# Tuning a nanobody against ribosomal protein bS16

The target was bS16, a protein of the small ribosomal subunit, from Poriferisphaera corsica.

Target sequence: MVRLRLTRMGRTHSPYYRICAMDSRSARDSRAIEYLGQYDPCNKDEEKQINVNVERAQYWISVGAQPSETVASILKKAGVDPTPGKKA

Starting nanobody: EVQLVESGGGLVQPGGSLRLSCAASGYTSSIYSMGWYRQAPGKGREFVAAIYGSGSTSYADSVKGRFTISRDNSKNTVYLQMNSLRAEDTAVYYCAAYLRYSYGKRYWGQGTQVTVSS

Predicted structure:
Amino acid sequence: MVRLRLTRMGRTHSPYYRICAMDSRSARDSRAIEYLGQYDPCNKDEEKQINVNVERAQYWISVGAQPSETVASILKKAGVDPTPGKKA
Amino acid sequence: EVQLVESGGGLVQPGGSLRLSCAASGYTSSIYSMGWYRQAPGKGREFVAAIYGSGSTSYADSVKGRFTISRDNSKNTVYLQMNSLRAEDTAVYYCAAYLRYSYGKRYWGQGTQVTVSS
């Protein structure tokens, strides 16, 4: 099963996240299958907090990938249906 | 460039209904999904509903079963049918549009006020 989740990036004083497709059976810290974008919650410009490749996110959703609750919220804000199995 | 114009807001009693409309103009062929957000006084803007390119829809938990988003297939207009309105639905309602290949950038309308008051 593939999950869509955040992976923490950057230094302690400047944290941000990558949005990743990952195999749910993989060990913690395993490599992502695909990087889908970034989430920068510290950015003062709300419109710059989310940068997601909507085409690739839609693909993973369409094949049944399960987004975490936080990634589902991000996808809704990017105009992507977060429901697993929904076609683009 | 896409421009969005909302209409249909107003004052209504609890339990009442309103239908919001959002008309898109400009480069509308590049729109791949549209949705509604709302912002109550002193609060952040929150997701309400979306309709995607496939025709599928999403709703915030707080409005499921009461609100219905729809789209006019021959026009670039989306609607939000709001039934069983409650005081906590009082907010400015904003239409949003997402363009193909925009990496999630949203275009916003000016907003329409909905007030639910007894």

The modelled site on the target comprised a short strand (I50 to V52), helical residues including E47, E55 and K76 to A78, and loop residues from G79 to A88.

All structures were predicted, and every binding verdict was computed from them rather than measured. Numbering runs sequentially along each chain. Mutations always belong to the binder, whose variable loops are CDR1, CDR2 and CDR3.

## 1. S56->G

When S56->G was introduced, predicted binding improved. The starting nanobody could not be placed reliably, whereas this design docked with G56, in CDR2, grazing target D81. So faint a contact explains little, though glycine's flexibility may have helped the loop settle. The mutation was kept.

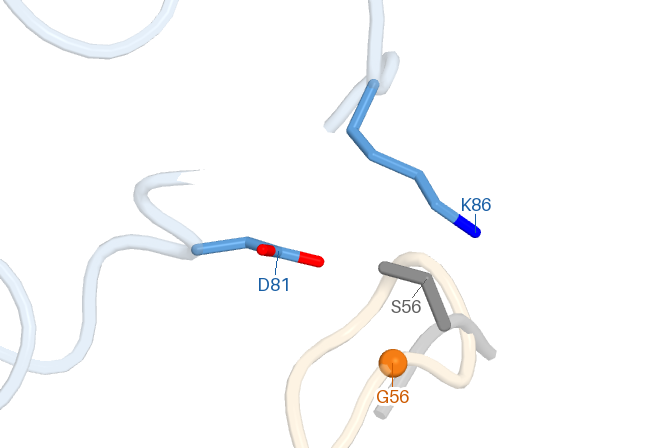
S56->G near target D81 and K86, with the old side chain in gray, the new residue in orange and the target's residues in blue. Here and below, any dashes link polar atoms that lie close in one sampled model; the text goes by what most predictions agree on, which may be fewer bonds.

## 2. G53->S

In the G53->S variant, modelled binding was stronger than in the best design so far. This CDR2 position went from having no lasting contact to brushing target A88, while binder Y32 lost its packing against target Q58. These changes do not clearly explain the gain. S53 was carried forward with G56.

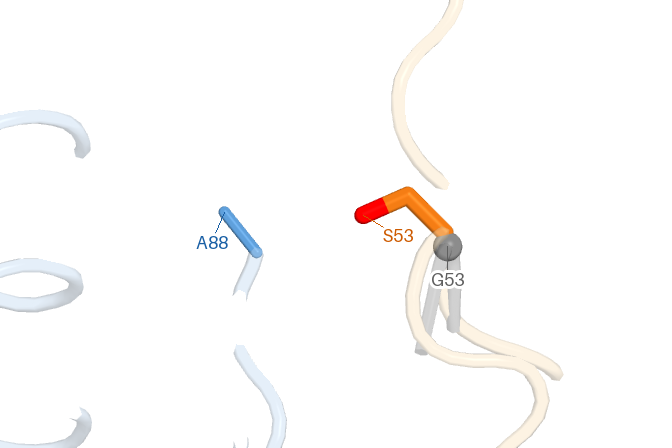
G53->S beside target A88.

## 3. Y103->F

The Y103->F variant was computed to be detrimental. In CDR3, either ring lay against target N51, V52 and N53, and the backbone hydrogen bond to V52 survived. The contacts leave the loss unexplained, although a polar tip may suit the neighbouring asparagines. Tyrosine stayed.

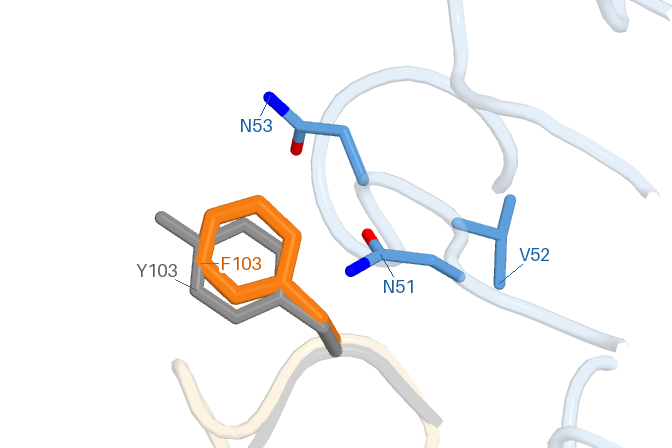
Y103->F alongside target N51, V52 and N53.

## 4. G104->V

With G104->V, the prediction was impaired binding. The CDR3 glycine had only skimmed target V52, V54, K77 and A78. Valine pressed against target V52 and A78, but binder Y103 lost both its packing and its backbone hydrogen bond with V52. The branched side chain probably displaced its neighbour, and it was dropped.

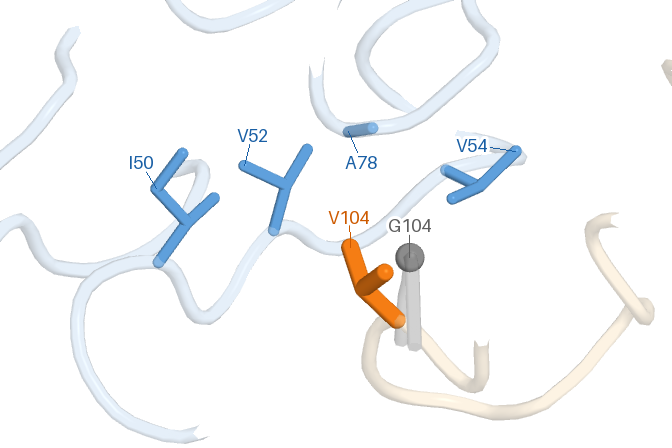
G104->V among target I50, V52, V54 and A78.

## 5. G56->F/S58->D

In the G56->F/S58->D variant, expected binding was far weaker, with no reliable placement. In CDR2, G56 had lightly touched target D81 and K86, and S58 had rested against target K76. Either the added bulk or the new charge could have been responsible, and neither was kept.

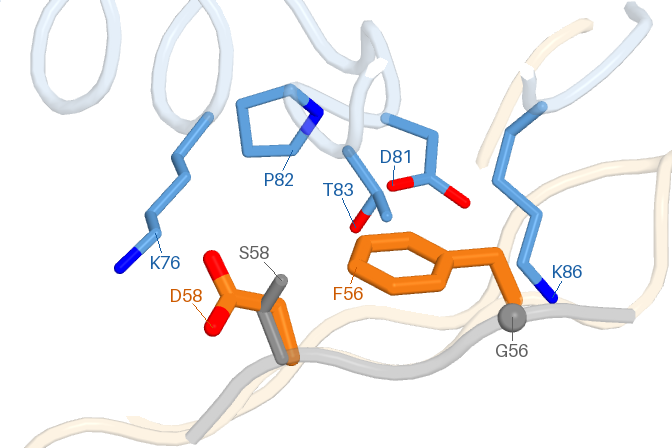
G56->F/S58->D laid onto the earlier pose, near target K76, D81 and K86.

## 6. Y98->N

The prediction for Y98->N was unfavorable. The CDR3 tyrosine had covered target K77, A78 and G79 and hydrogen-bonded to the K77 backbone, whereas asparagine just reached A78 and G79. Binder Y37 picked up a bond to that backbone, but binder Y32 and Y103 lost their hydrogen bonds. A small amide was probably a poor substitute for the broad ring, so Y98 remained.

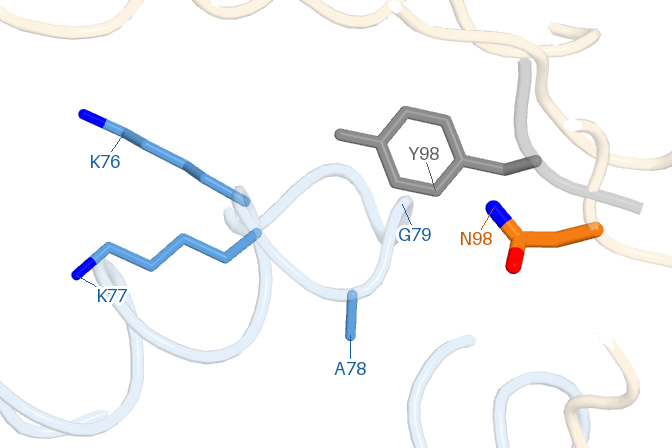
Y98->N facing target K76 to G79.

## 7. R106->T

Introducing R106->T greatly impaired predicted binding. The CDR3 arginine had formed a salt bridge with target E47, and the variant had no dependable pose. Threonine has neither arginine's reach nor its charge, which suggests that this pairing helped anchor the nanobody. Arginine was retained.

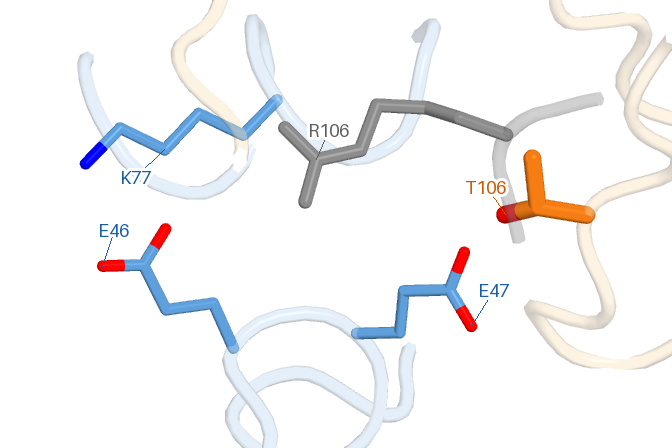
R106->T with target E46, E47 and K77.

## 8. S29->D

In the S29->D variant, modelled binding was about as strong as in the best design so far. Neither residue at this CDR1 position made lasting contact with the target, so the added charge presumably had little to act on. It was not adopted.

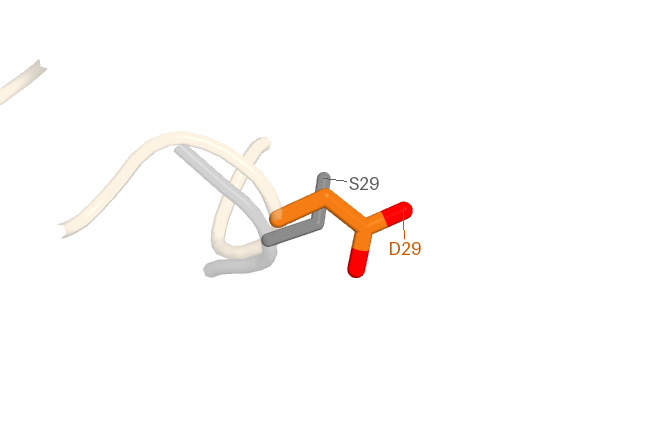
S29->D, with no target residue close enough to draw.

## 9. Y52->F/S54->T

The Y52->F/S54->T variant was computed to be beneficial. In CDR2, the ring at 52 stayed against target G79, V80 and D81 while trading P82 for K76. Threonine at 54 preserved serine's hydrogen bond to target D81 and added packing against D81, K86 and K87. Its extra methyl group or the less polar ring may have improved the fit, but the credit cannot be divided. Both mutations joined the best design so far.

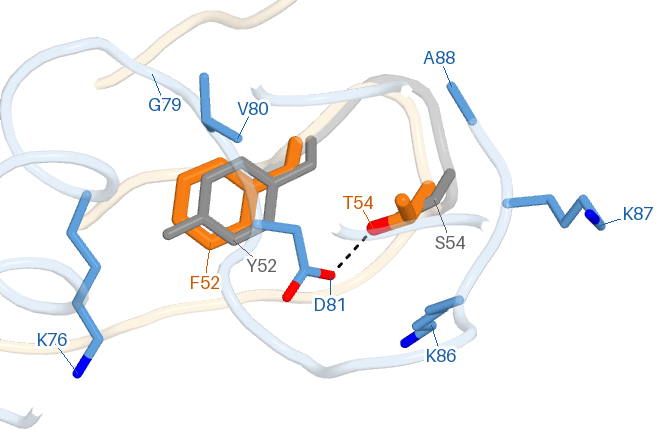
Y52->F/S54->T against target K76, G79 to D81 and K86 to A88.

## 10. Y103->R

When Y103->R was introduced, predicted binding hardly changed. Arginine kept the packing along target N51 to N53 and the backbone bond to V52, and added a hydrogen bond to N51. Binder T54 also reached target A88. A long side chain with a polar end apparently could stand in for tyrosine, but it offered no advantage and Y103 stayed.

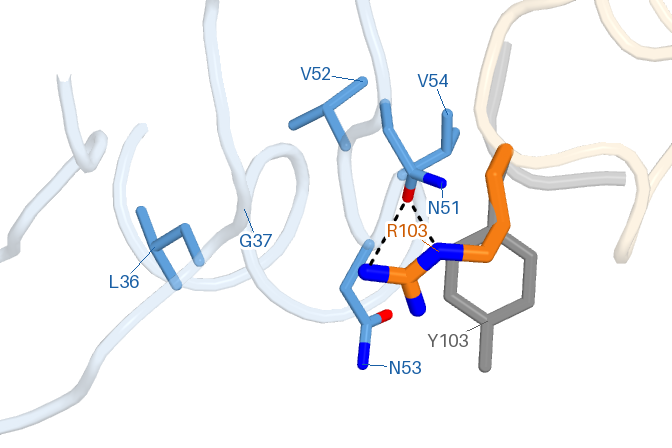
Y103->R near target L36, G37 and N51 to V54.

## 11. S33->L/G56->N

In the S33->L/G56->N variant, expected binding was far weaker, and no trustworthy pose emerged. S33, in CDR1, had sat against target G79 and hydrogen-bonded to its backbone, while G56 had grazed target D81 and K86. Leucine's side chain cannot make that bond, and asparagine is less flexible than glycine. Either might have mattered, and both were discarded.

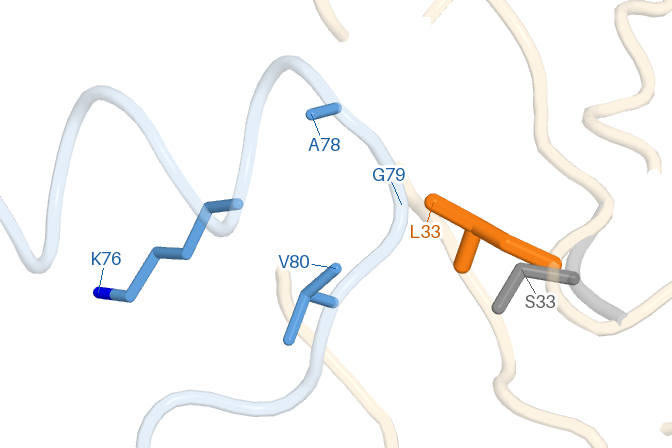
S33->L laid onto the earlier pose, beside target K76 and A78 to V80.

## 12. G104->D

The G104->D variant was modelled as strongly detrimental. The nanobody shifted, and aspartate kept none of glycine's light contacts. Despite new packing elsewhere, binder Y32, T54 and Y98 lost interactions with target A78, K87 and K77, respectively. A carboxylate was probably unwelcome in this tight, largely nonpolar spot, and glycine stayed.

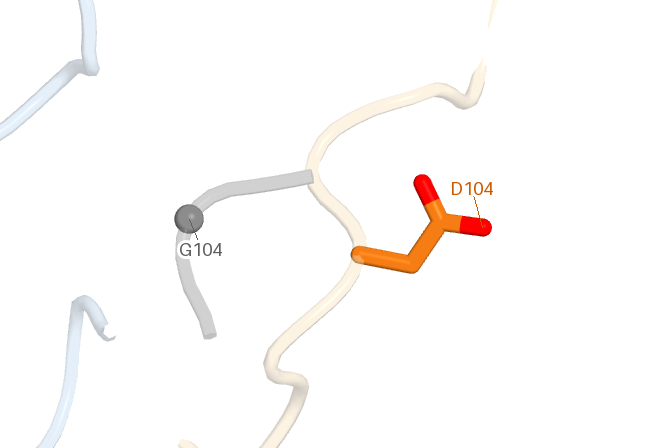
G104->D with the old binder laid onto the new pose and no target residue close enough to draw.

## 13. Y98->R/Y103->L

With Y98->R/Y103->L, predicted binding fell sharply and the docking became uncertain. The pair removed two CDR3 rings, one lying on target K77 to G79 and the other on target N51 to N53. Losing those surfaces plausibly hurt, though the share of each mutation is unknown. Neither was carried forward.

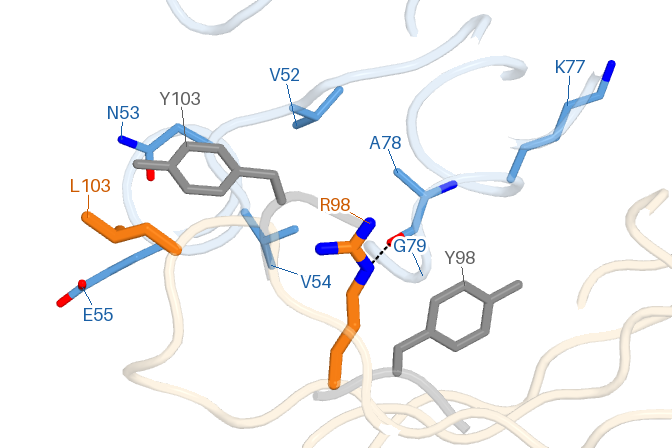
Y98->R/Y103->L with target V52 to E55 and K77 to G79.

## 14. G104->S

In the G104->S variant, computed binding was weaker than in the best design so far. Serine hydrogen-bonded to the backbone of target V52, which glycine had only brushed. However, binder Y98 lost its bond to target K77, and binder Y101 lost its hold on target E55. Even a small side chain seemed to disturb the rest of CDR3, so it was set aside.

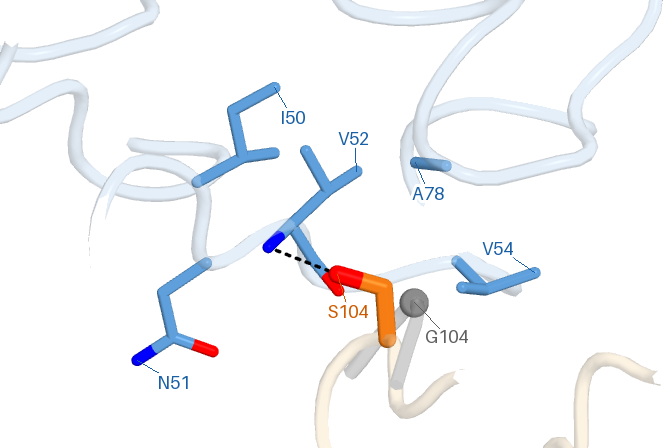
G104->S among target I50 to V52, V54 and A78.

## 15. S53->M/G104->N

The prediction for S53->M/G104->N was very unfavorable, with no reliable pose. Both original residues had made only glancing contacts, S53 with target Q58 and A88, and G104 around target V52 and A78. Crowding at 104 would fit the earlier designs, but methionine may also have contributed. The pair was dropped.

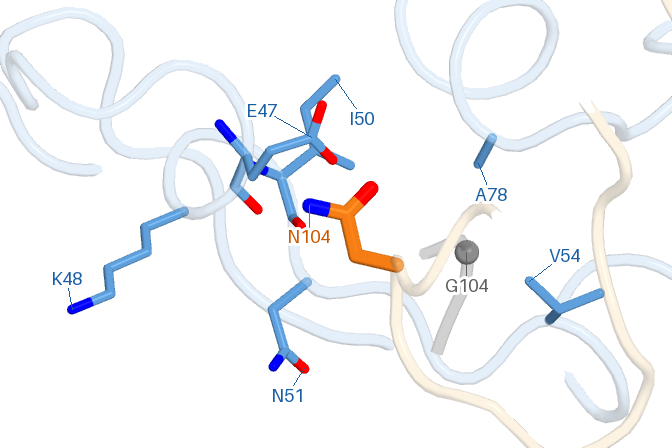
G104->N laid onto the earlier pose, near target E47, I50, N51, V54 and A78.

## 16. S33->P/Y98->S

Introducing S33->P/Y98->S severely impaired modelled binding and left the nanobody without a convincing placement. Both original residues had packed against the target's K77 to G79 stretch and hydrogen-bonded to its backbone. Proline cannot donate a hydrogen bond and serine covers much less surface than tyrosine, so either could have loosened this patch. Neither was kept.

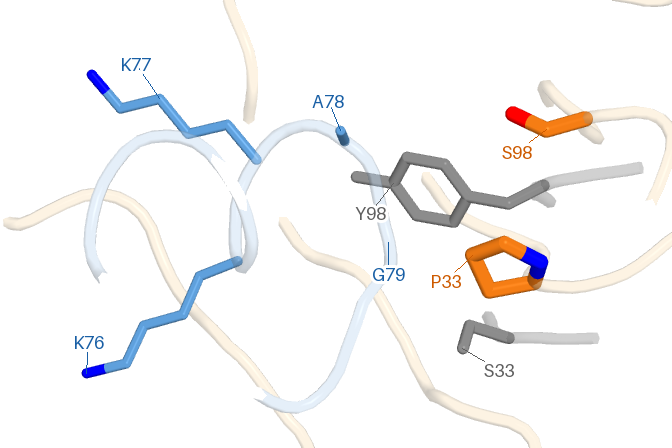
S33->P/Y98->S facing target K76 to G79.

## 17. G104->W

In the G104->W variant, predicted binding was far weaker. Tryptophan lay against target A78, but binder Y98 lost its packing with target K77, and binder Y101 came away from target E55. The large ring probably could not fit where glycine had without moving the loop, and it was rejected.

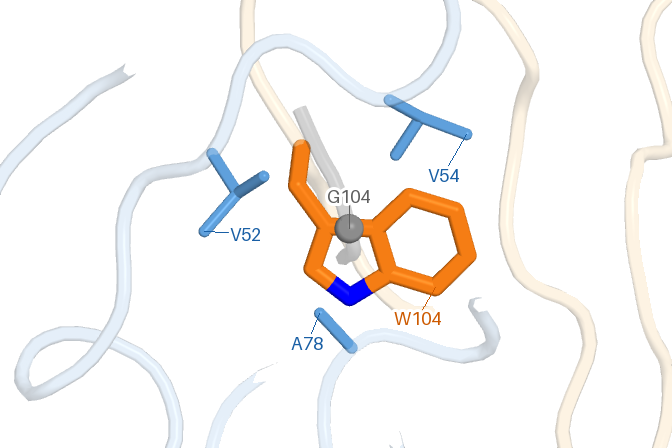
G104->W near target V52, V54 and A78.

## 18. F52->E

The F52->E variant was computed to be highly detrimental and could not be docked with confidence. Phenylalanine had spread across target K76, G79, V80 and D81. Glutamate removed that aromatic surface and may also have been repelled by target D81. F52 remained.

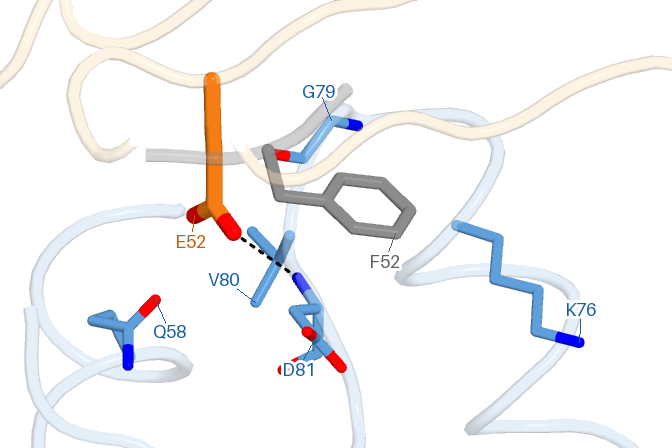
F52->E with target Q58, K76 and G79 to D81.

## 19. Y98->F

When Y98->F was introduced, expected binding was essentially unchanged. Phenylalanine gave up the hydrogen bond to the backbone of target K77 but still covered K77, A78 and G79. Set beside the loss with asparagine, this suggests that the ring mattered more than the hydroxyl. The mutation was not adopted.

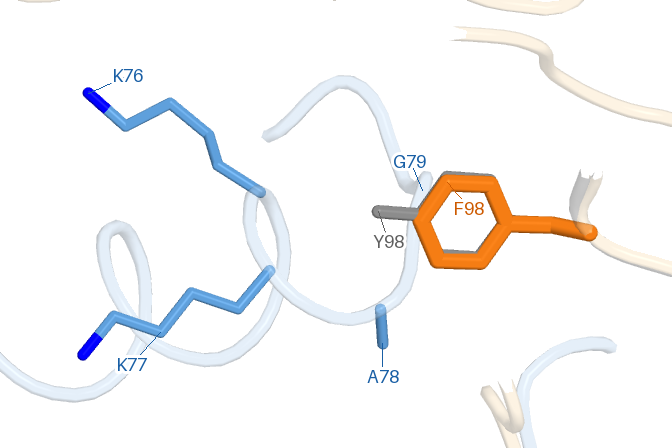
Y98->F against target K76 to G79.

## What this target wants from a binder

The best design overall was design 9, carrying Y52->F/G53->S/S54->T/S56->G. It was predicted to bind far better than the start, with moderate confidence in its interface.

Final sequence: EVQLVESGGGLVQPGGSLRLSCAASGYTSSIYSMGWYRQAPGKGREFVAAIFSTGGTSYADSVKGRFTISRDNSKNTVYLQMNSLRAEDTAVYYCAAYLRYSYGKRYWGQGTQVTVSS

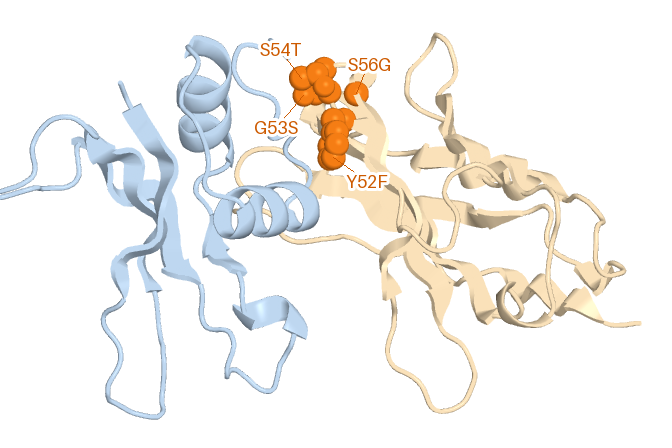
The final complex, with the target in pale blue, the binder in pale orange and side chains that differ from the start as orange spheres.

The predictions favor covering the target's K76 to D81 stretch with aromatic rings and small hydrogen-bonding residues. Binder positions 52 and 98 suit rings, with tyrosine or phenylalanine serving at 98. Binder Y32 and S33 bond to the backbone of target A78 and G79, and binder T54 offers a hydroxyl to target D81. F52 and T54 were favored as a pair, while S53 and G56 each helped despite minimal contact.

Along the target strand, the models favor a large side chain with a polar end at binder 103, either tyrosine or arginine, followed by glycine at 104. Binder Y101 holds target E55, while target E47 takes a positive charge from binder R106 and a hydrogen bond from framework W108.

The predictions argue against an acid at binder 52, a small polar residue at 98, loss of the arginine at 106, and every replacement tried for G104, where new local contacts repeatedly came at the cost of those made by neighbouring residues.